# Nanobody design against a Virgibacillus DUF1811 family protein

A tryptophan on a strand is the landmark of this site on the DUF1811 family protein from Virgibacillus. The site also takes in the target's N-terminus and a helical face of mixed basic and hydrophobic residues. Every structure and binding outcome here is computed rather than measured.

Target sequence: MAHPYKRYSIEQLQAEEELLREKLQKAEALGQRNYIAVHRRKIEIVRSYMLDASAFRPGDMRELKEDHEHYFKIDEVSGVVAWGHRIHKGNHETSGEREAVLLDLLGEKSK

Starting nanobody (VHH): QVQLVETGGGLVQTGGSLRLSCKASGRYYDLIYMGWFRQAPGKERDFVAKIKLRSGSTTYADSVKGRFTISRDNASNMVYLLMNNLKPEDTAVYYCAANIFKDFDSDYYELWDYWGQGTQVTVSS

Computed backbone of the complex, before any changes:
């Protein structure tokens, strides 16, 4: 496992997020697109470990923070990852194959 | 979870060939990408090649294009790296890696989820 955050306390996760946001600001100021992507993703992972995974349940229809055209319908939660399918908001059709999404990238439940 | 185990490393002369193997076990059905990275002493892990498991689509680092071939055998849960025309600069520990995120397609080692323990490849002059 490349990310030891599973063993971090909430305080350690918060400190790590703050450090990563500082690195992200520096990378943004220097126009370092690759480091921007790396630090943003690490923040998403750290924040996912700070969430209560039990609040995410199979059957949930969730907003996606980076895709406003679909809901995400959860069929399984494993660690800091939700598995499921994207559901098109307009026609309610399943879009694409089963995929994993970090919990931090999910928004509020749809009703 | 997913476990990755590399085999096939060793000592080879310049111009020679090796084939690395990576066996995935555990929840390997969930993997979207598998790939190879390498790390020379004092350097970060550098991207070598990746394959999208369902489509077979491959991507290579410029330094290995035309010499290395990544392939898969989904029936045996194996990914291979055939390395031809090896050069001393190919000397490194080679790592198998895997990723489960469909919307994430990167060759930066820090963004890959699962890793093997590595296998040494040494190319002598």

Numbering is sequential along each chain, not an antibody scheme. At the start, the binder's D30 (CDR1) and I100 (CDR3) rest against that tryptophan, W83, while other CDR3 residues reach the target's helix at V38, R41 and K42. All swaps are in the binder, and each variant is compared with the parent sequence, meaning the best design so far.

1. Here the binder carries F104A and Y108D in CDR3, and is predicted to bind far worse than the parent sequence. Y108 hydrogen-bonds to target N34 and lies against N34 and V38, whereas aspartate keeps only V38. Alanine gives up F104's faint touch on target R41. Binder D103 gains a salt bridge to R41, but the loss of two rings may outweigh it. Neither swap is kept.

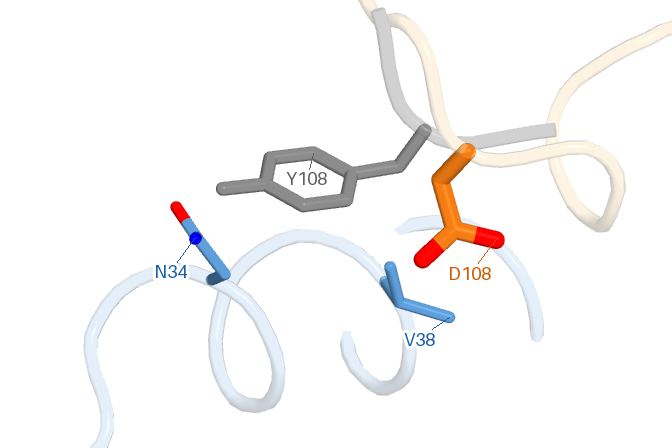
Y108D beside target N34 and V38, with the old side chain gray, the new one orange and target residues blue. Each close-up shows one of several predicted models, with close polar atoms joined by dashes; only those that persist from model to model count as bonds in the text.

2. The Y108F variant is expected to bind about as well as the parent sequence, which stays. Phenylalanine still covers target N34 and V38 but cannot form the hydrogen bond, and binder E110 loses its salt bridge to target K42. The tyrosine hydroxyl appears dispensable.

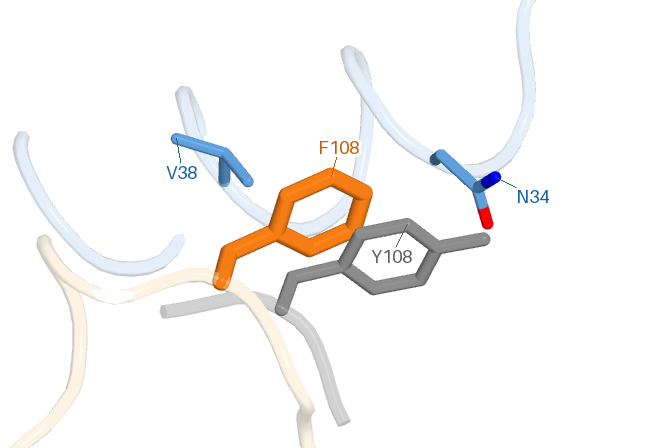
Y108F with target N34 and V38.

3. In the variant with M34V in CDR1 and D113M in CDR3, predicted recognition of the target is better. Binder position 34 makes no steady contact either way. D113 only grazes target M1 and A2, while methionine reaches target I45, a plausible hydrophobic match. Binder W115 also gains packing and a backbone hydrogen bond with target M1. Both swaps carry forward, their contributions unseparated.

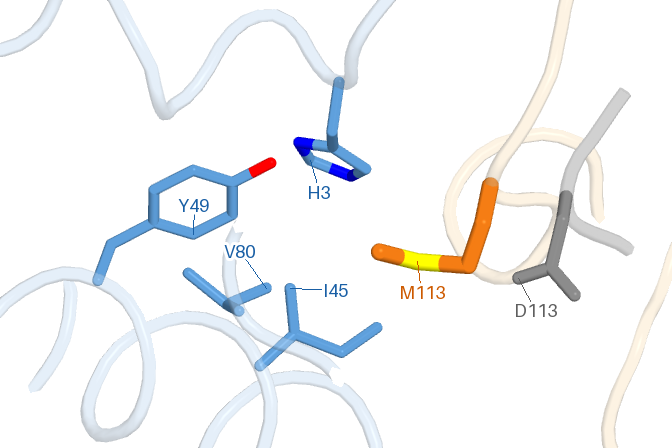
D113M with target H3, I45, Y49 and V80.

4. Given F101W and M113F in CDR3, the binder is expected to bind far less readily. F101 touches target R41, V81, A100, V101 and L102, of which tryptophan retains only L102. Phenylalanine at 113 trades target I45 for V80 and V81. Either larger side chain may fit poorly, and both are dropped.

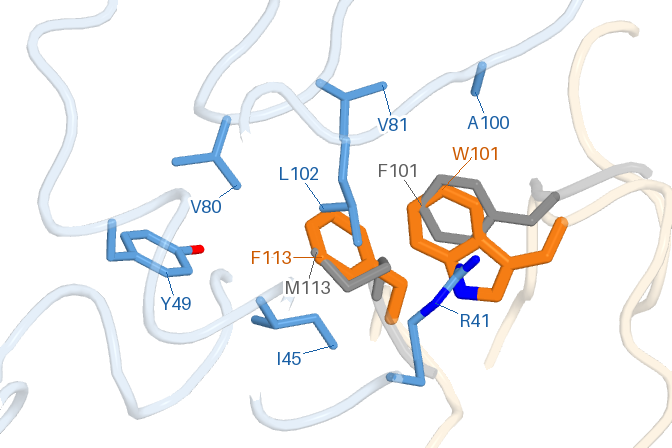
F101W and M113F with target R41, I45, V80, V81, A100 and L102.

5. With D107N and Y108D introduced in CDR3, predicted affinity rises. Position 107 has no steady contact before or after. Y108, now lying against target V38 and K42, gives way to an aspartate that pairs with K42's positive charge. Binder Y114 gains packing and a hydrogen bond with target W83, and binder R27 settles against target R98. Both swaps are kept. Since Y108D also appears in variant 1, that loss may reflect F104A or the different parent.

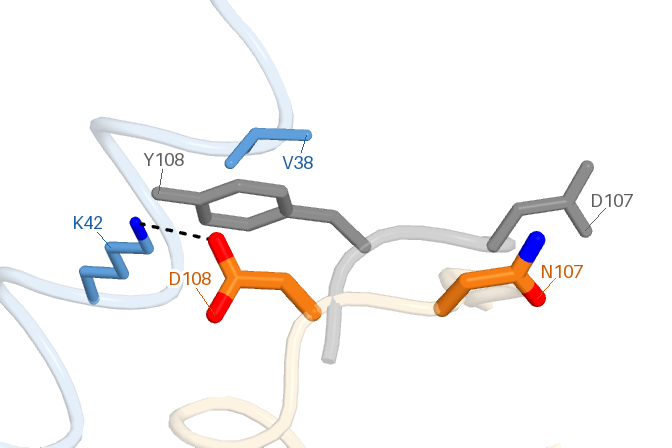
Y108D and D107N with target V38 and K42.

6. The binder bearing D103L and M113D in CDR3 falls far below the parent sequence in predicted binding. Leucine cannot keep D103's salt bridge to target R41. Aspartate gives up M113's packing against target H3, I45 and V81, a largely nonpolar patch that probably suits a charge poorly. Binder F104 also leaves target V38. The pair is discarded.

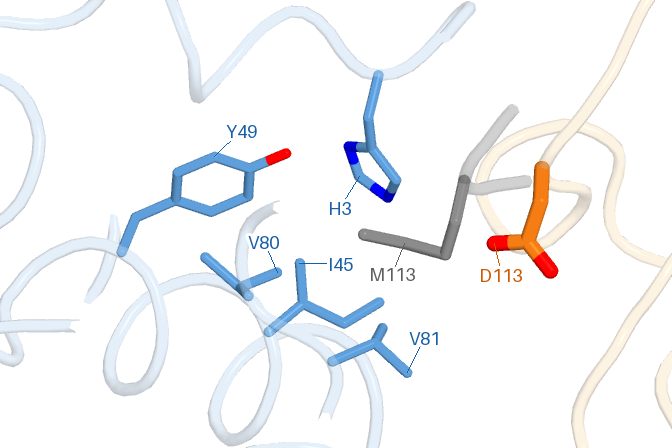
M113D with target H3, I45, Y49, V80 and V81.

7. This variant carries I32F in CDR1 and is predicted to bind far worse, so I32 stays. Neither side chain steadily touches the target, yet binder Y109 loses its packing with target P4, as does binder Y114 with target W83. Direct contacts do not explain the result, though the larger ring may disturb how the loops sit.

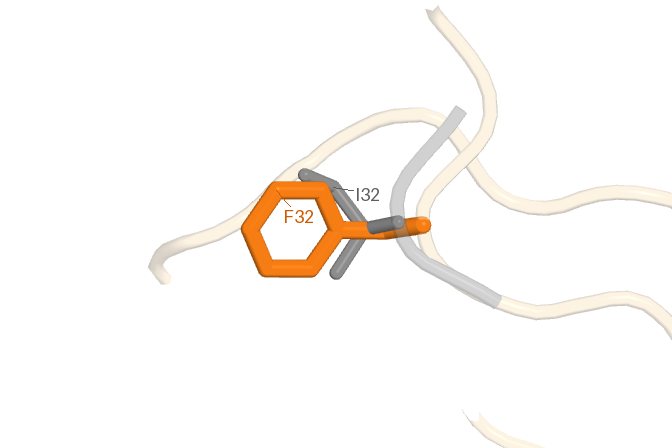
I32F, with no target residue close enough to draw.

8. The variant with R27G in CDR1 and F101I in CDR3 is predicted to bind less avidly and is dropped. Glycine removes a like-charge approach to target R98, but also the packing against it. Isoleucine keeps target L102 while losing V81 and A100, and binder F104 shifts from target A37 and V38 to I45. Either side chain's lost packing could be responsible.

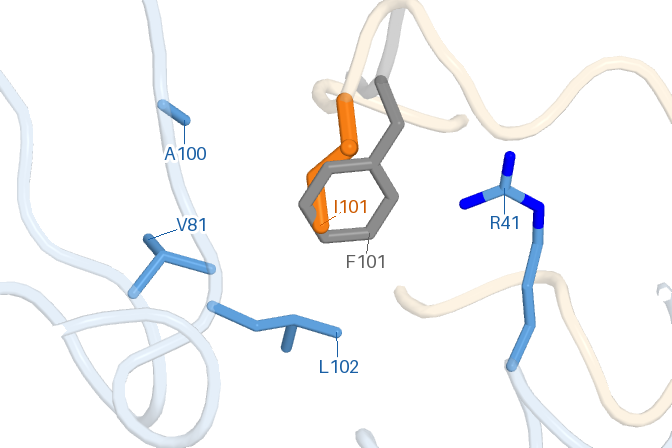
F101I with target R41, V81, A100 and L102.

9. In the variant with Y33G in CDR1 and W112Y in CDR3, modelled recognition improves, and both swaps carry forward. Position 33 makes no steady contact, and either ring at 112 only brushes target H3, so the benefit is probably indirect. Binder F101 exchanges target A100 for R41, binder K102 gains a salt bridge to target E97, and binder D108 adds packing against target K42.

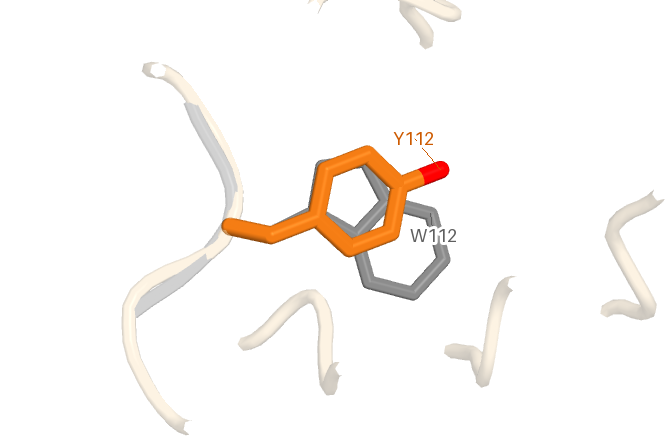
W112Y, with no target residue close enough to draw.

10. Given D103E and S106G in CDR3, the binder is expected to bind much as before, and the parent sequence stays. Glutamate keeps the charge but loses the salt bridge to target R41, while glycine gives up a slight touch on target V38. Binder G116 also loses its backbone hydrogen bond to target M1. The R41 salt bridge therefore seems inessential.

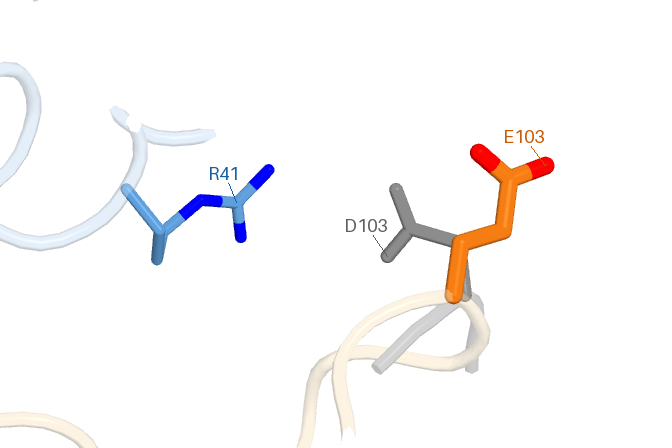
D103E with target R41.

11. With F101R and L111D introduced in CDR3, predicted affinity falls sharply, and the swaps are dropped. Both original hydrophobic side chains lie against target R41, with F101 also reaching target L102. The variant cannot be placed reliably, so its contacts are unknown. Charges may be poor substitutes for that packing, particularly an arginine facing another arginine.

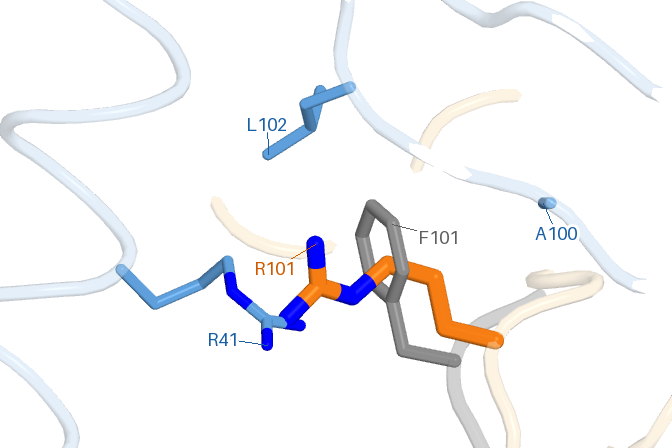
F101R, laid onto the parent's pose, with target R41, A100 and L102.

12. The binder bearing F101L and E110D in CDR3 is predicted to underperform the parent sequence by a wide margin and is discarded. Leucine keeps target R41 and L102 and adds A100. Aspartate keeps E110's backbone hydrogen bond to target H3 and salt bridge to target K42, but loses packing against target Y5. Contacts with target M1 and P4 are also lost elsewhere, so the shorter acid may unsettle the fit at the N-terminus, although F101L could contribute.

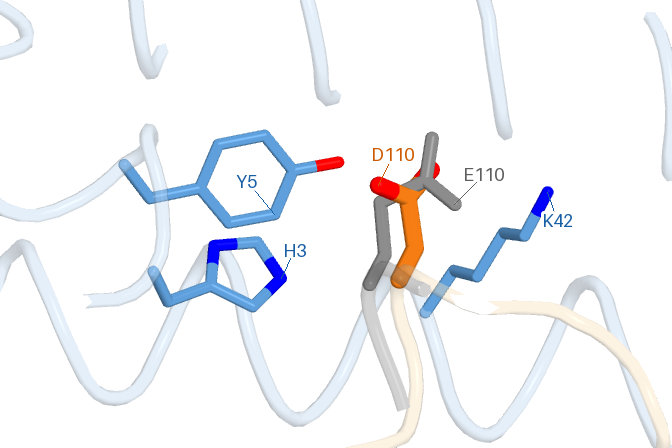
E110D with target H3, Y5 and K42.

13. Here the binder carries M113D alone and is predicted to bind worse, so methionine stays. Packing against target H3, I45 and V81 shrinks to a glancing contact with H3. Binder F101 picks up target V81 and A100 without making up the difference. This isolated reversal supports a role for methionine's hydrophobic packing in the gain of variant 3.

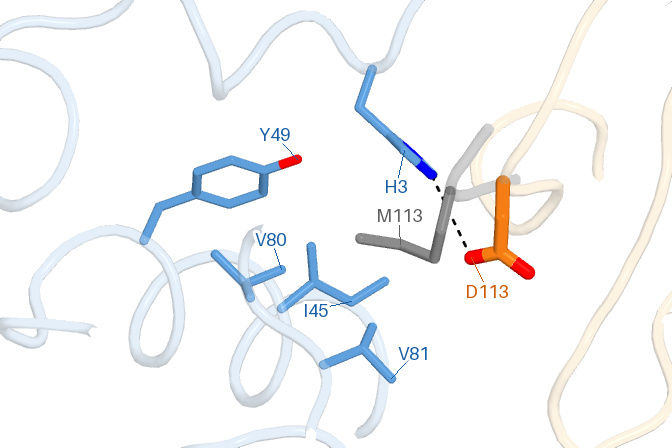
M113D with target H3, I45, Y49, V80 and V81.

14. The D108I variant is expected to bind about as well as the parent sequence, which keeps D108. Isoleucine loses the salt bridge to target K42 and only skims V38 and K42. That bridge appears optional, so the gain in variant 5 may owe more to D107N or to removing the ring at 108.

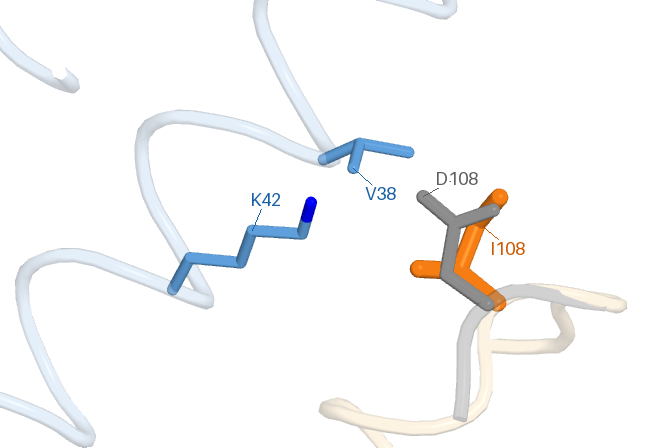
D108I with target V38 and K42.

15. When D103L and M113D are tried on the current parent sequence, predicted recognition is far poorer, and neither is kept. The swaps remove side chains that pair with target R41 and cover target H3, I45 and V81, and no trustworthy pose emerges. The drop exceeds that of M113D alone, suggesting that leucine adds harm. Given variant 10, the missing salt bridge is unlikely to be the whole reason.

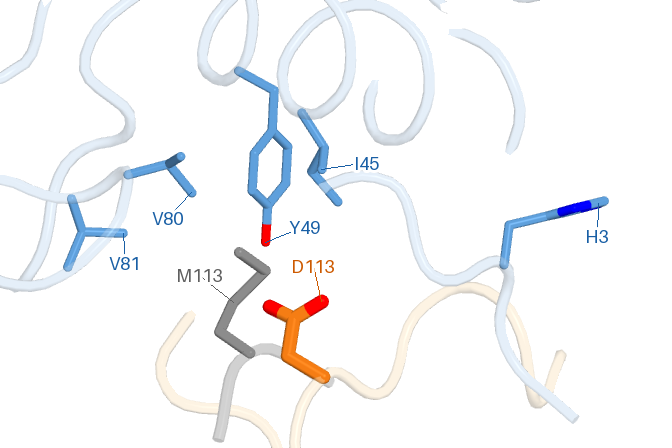
M113D with target H3, I45, Y49, V80 and V81.

16. Given Y109I in CDR3, the binder is expected to bind more readily, and the swap carries forward. Both side chains rest on target P4. Binder D105 gains a backbone hydrogen bond to target N34, while binder K102 and Y114 lose polar links to target E97 and S78, respectively. A compact aliphatic group may suit the proline better, but the contacts do not settle the cause.

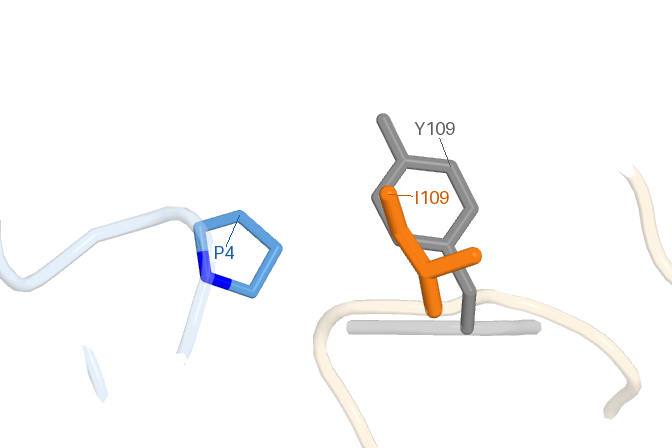
Y109I with target P4.

17. With E110D introduced alone, predicted affinity falls steeply, so glutamate stays. Aspartate retains the links to target H3 and K42, but replaces packing against target Y5 with a hydrogen bond and sits near the like charge of target E16. Binder R45, D105 and I109 lose their contacts with target M1, N34 and P4, respectively. Glutamate's extra methylene probably lets it reach K42 without displacing the loop, which would also fit variant 12.

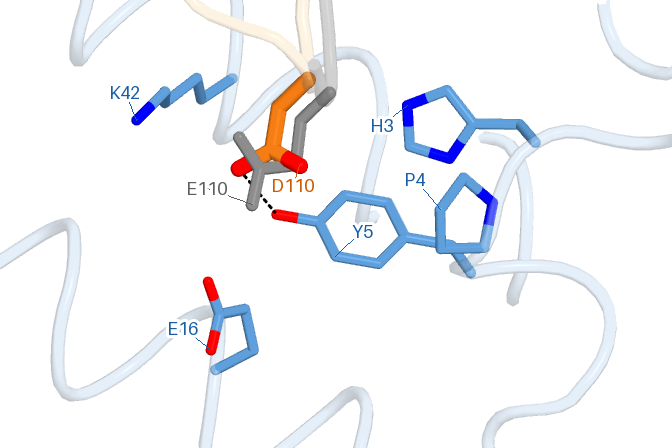
E110D with target H3, P4, Y5, E16 and K42.

18. The binder bearing D30V in CDR1 and F101D ranks far below the parent sequence in computed binding and is dropped. D30 lies against target W83 and pairs with target R98, while F101 covers target R41, I45 and L102. The variant has no dependable pose. Valine cannot form the salt bridge and aspartate cannot replace a nonpolar ring, so either swap could account for the loss.

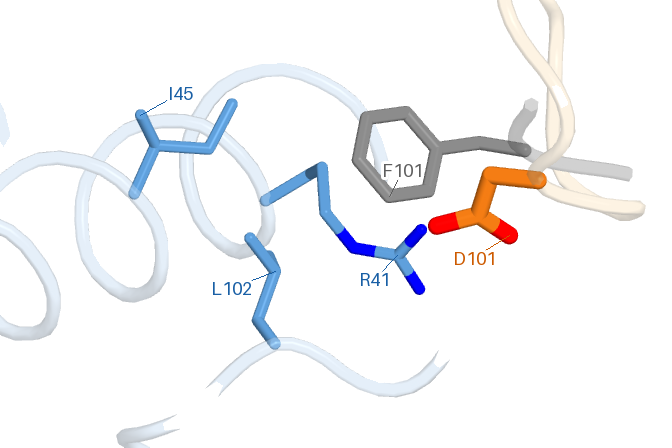
F101D, laid onto the parent's pose, with target R41, I45 and L102.

19. This variant carries N99D and M113D in CDR3 and is predicted to bind far worse, so it is discarded. Position 99 makes no steady contact in either form. Aspartate at 113 again forfeits packing against target H3, I45 and V81, merely grazing M1 and H3. Binder F101 also leaves target I45, and binder Q1 loses its hydrogen bond to target E76. An added charge at 99 may compound the damage indirectly.

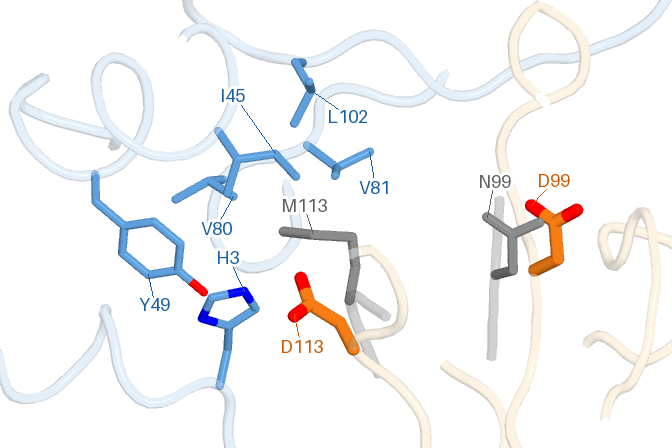
M113D and N99D with target H3, I45, Y49, V80, V81 and L102.

The best design overall is variant 16, which carries Y33G, M34V, D107N, Y108D, Y109I, W112Y and D113M. It is predicted to bind far better than the starting nanobody, with a confidently modelled interface.

Final sequence: QVQLVETGGGLVQTGGSLRLSCKASGRYYDLIGVGWFRQAPGKERDFVAKIKLRSGSTTYADSVKGRFTISRDNASNMVYLLMNNLKPEDTAVYYCAANIFKDFDSNDIELYMYWGQGTQVTVSS

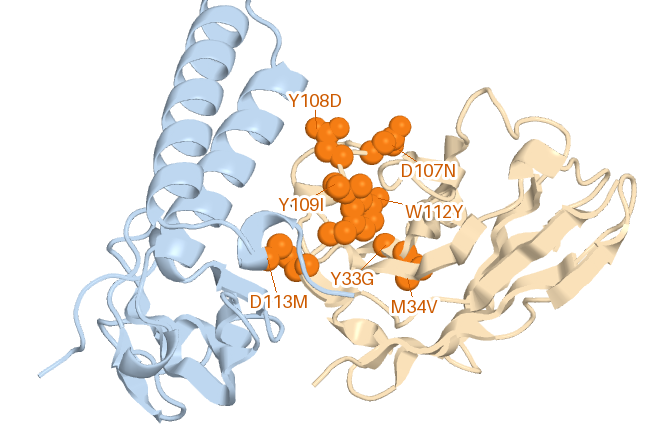
The whole final complex, with the target pale blue, the binder pale orange and side chains that differ from the start as orange spheres.

The predictions favor a binder whose CDR3 lays hydrophobic side chains across the target's helix and strands while holding its N-terminus. Single swaps give the clearest preferences: glutamate over aspartate at 110 for target H3, Y5 and K42, methionine over aspartate at 113 for target H3, I45 and V81, and isoleucine over tyrosine at 109 for target P4. Phenylalanine also appears favored at 101, although every replacement comes with a second swap. The modelled interface further rests on binder F104 and L111 against target V38 and R41, binder I100 and Y114 against target W83, and binder D30 paired with target R98, none of them tested alone.

Binder position 108 is tolerant, and the salt bridges from 103 and 108 appear optional. Positions with little target contact still matter, since Y33G and W112Y together improve predicted binding. The predictions argue against putting charges at the hydrophobic positions 101, 111 and 113, shortening E110, or enlarging I32 to phenylalanine.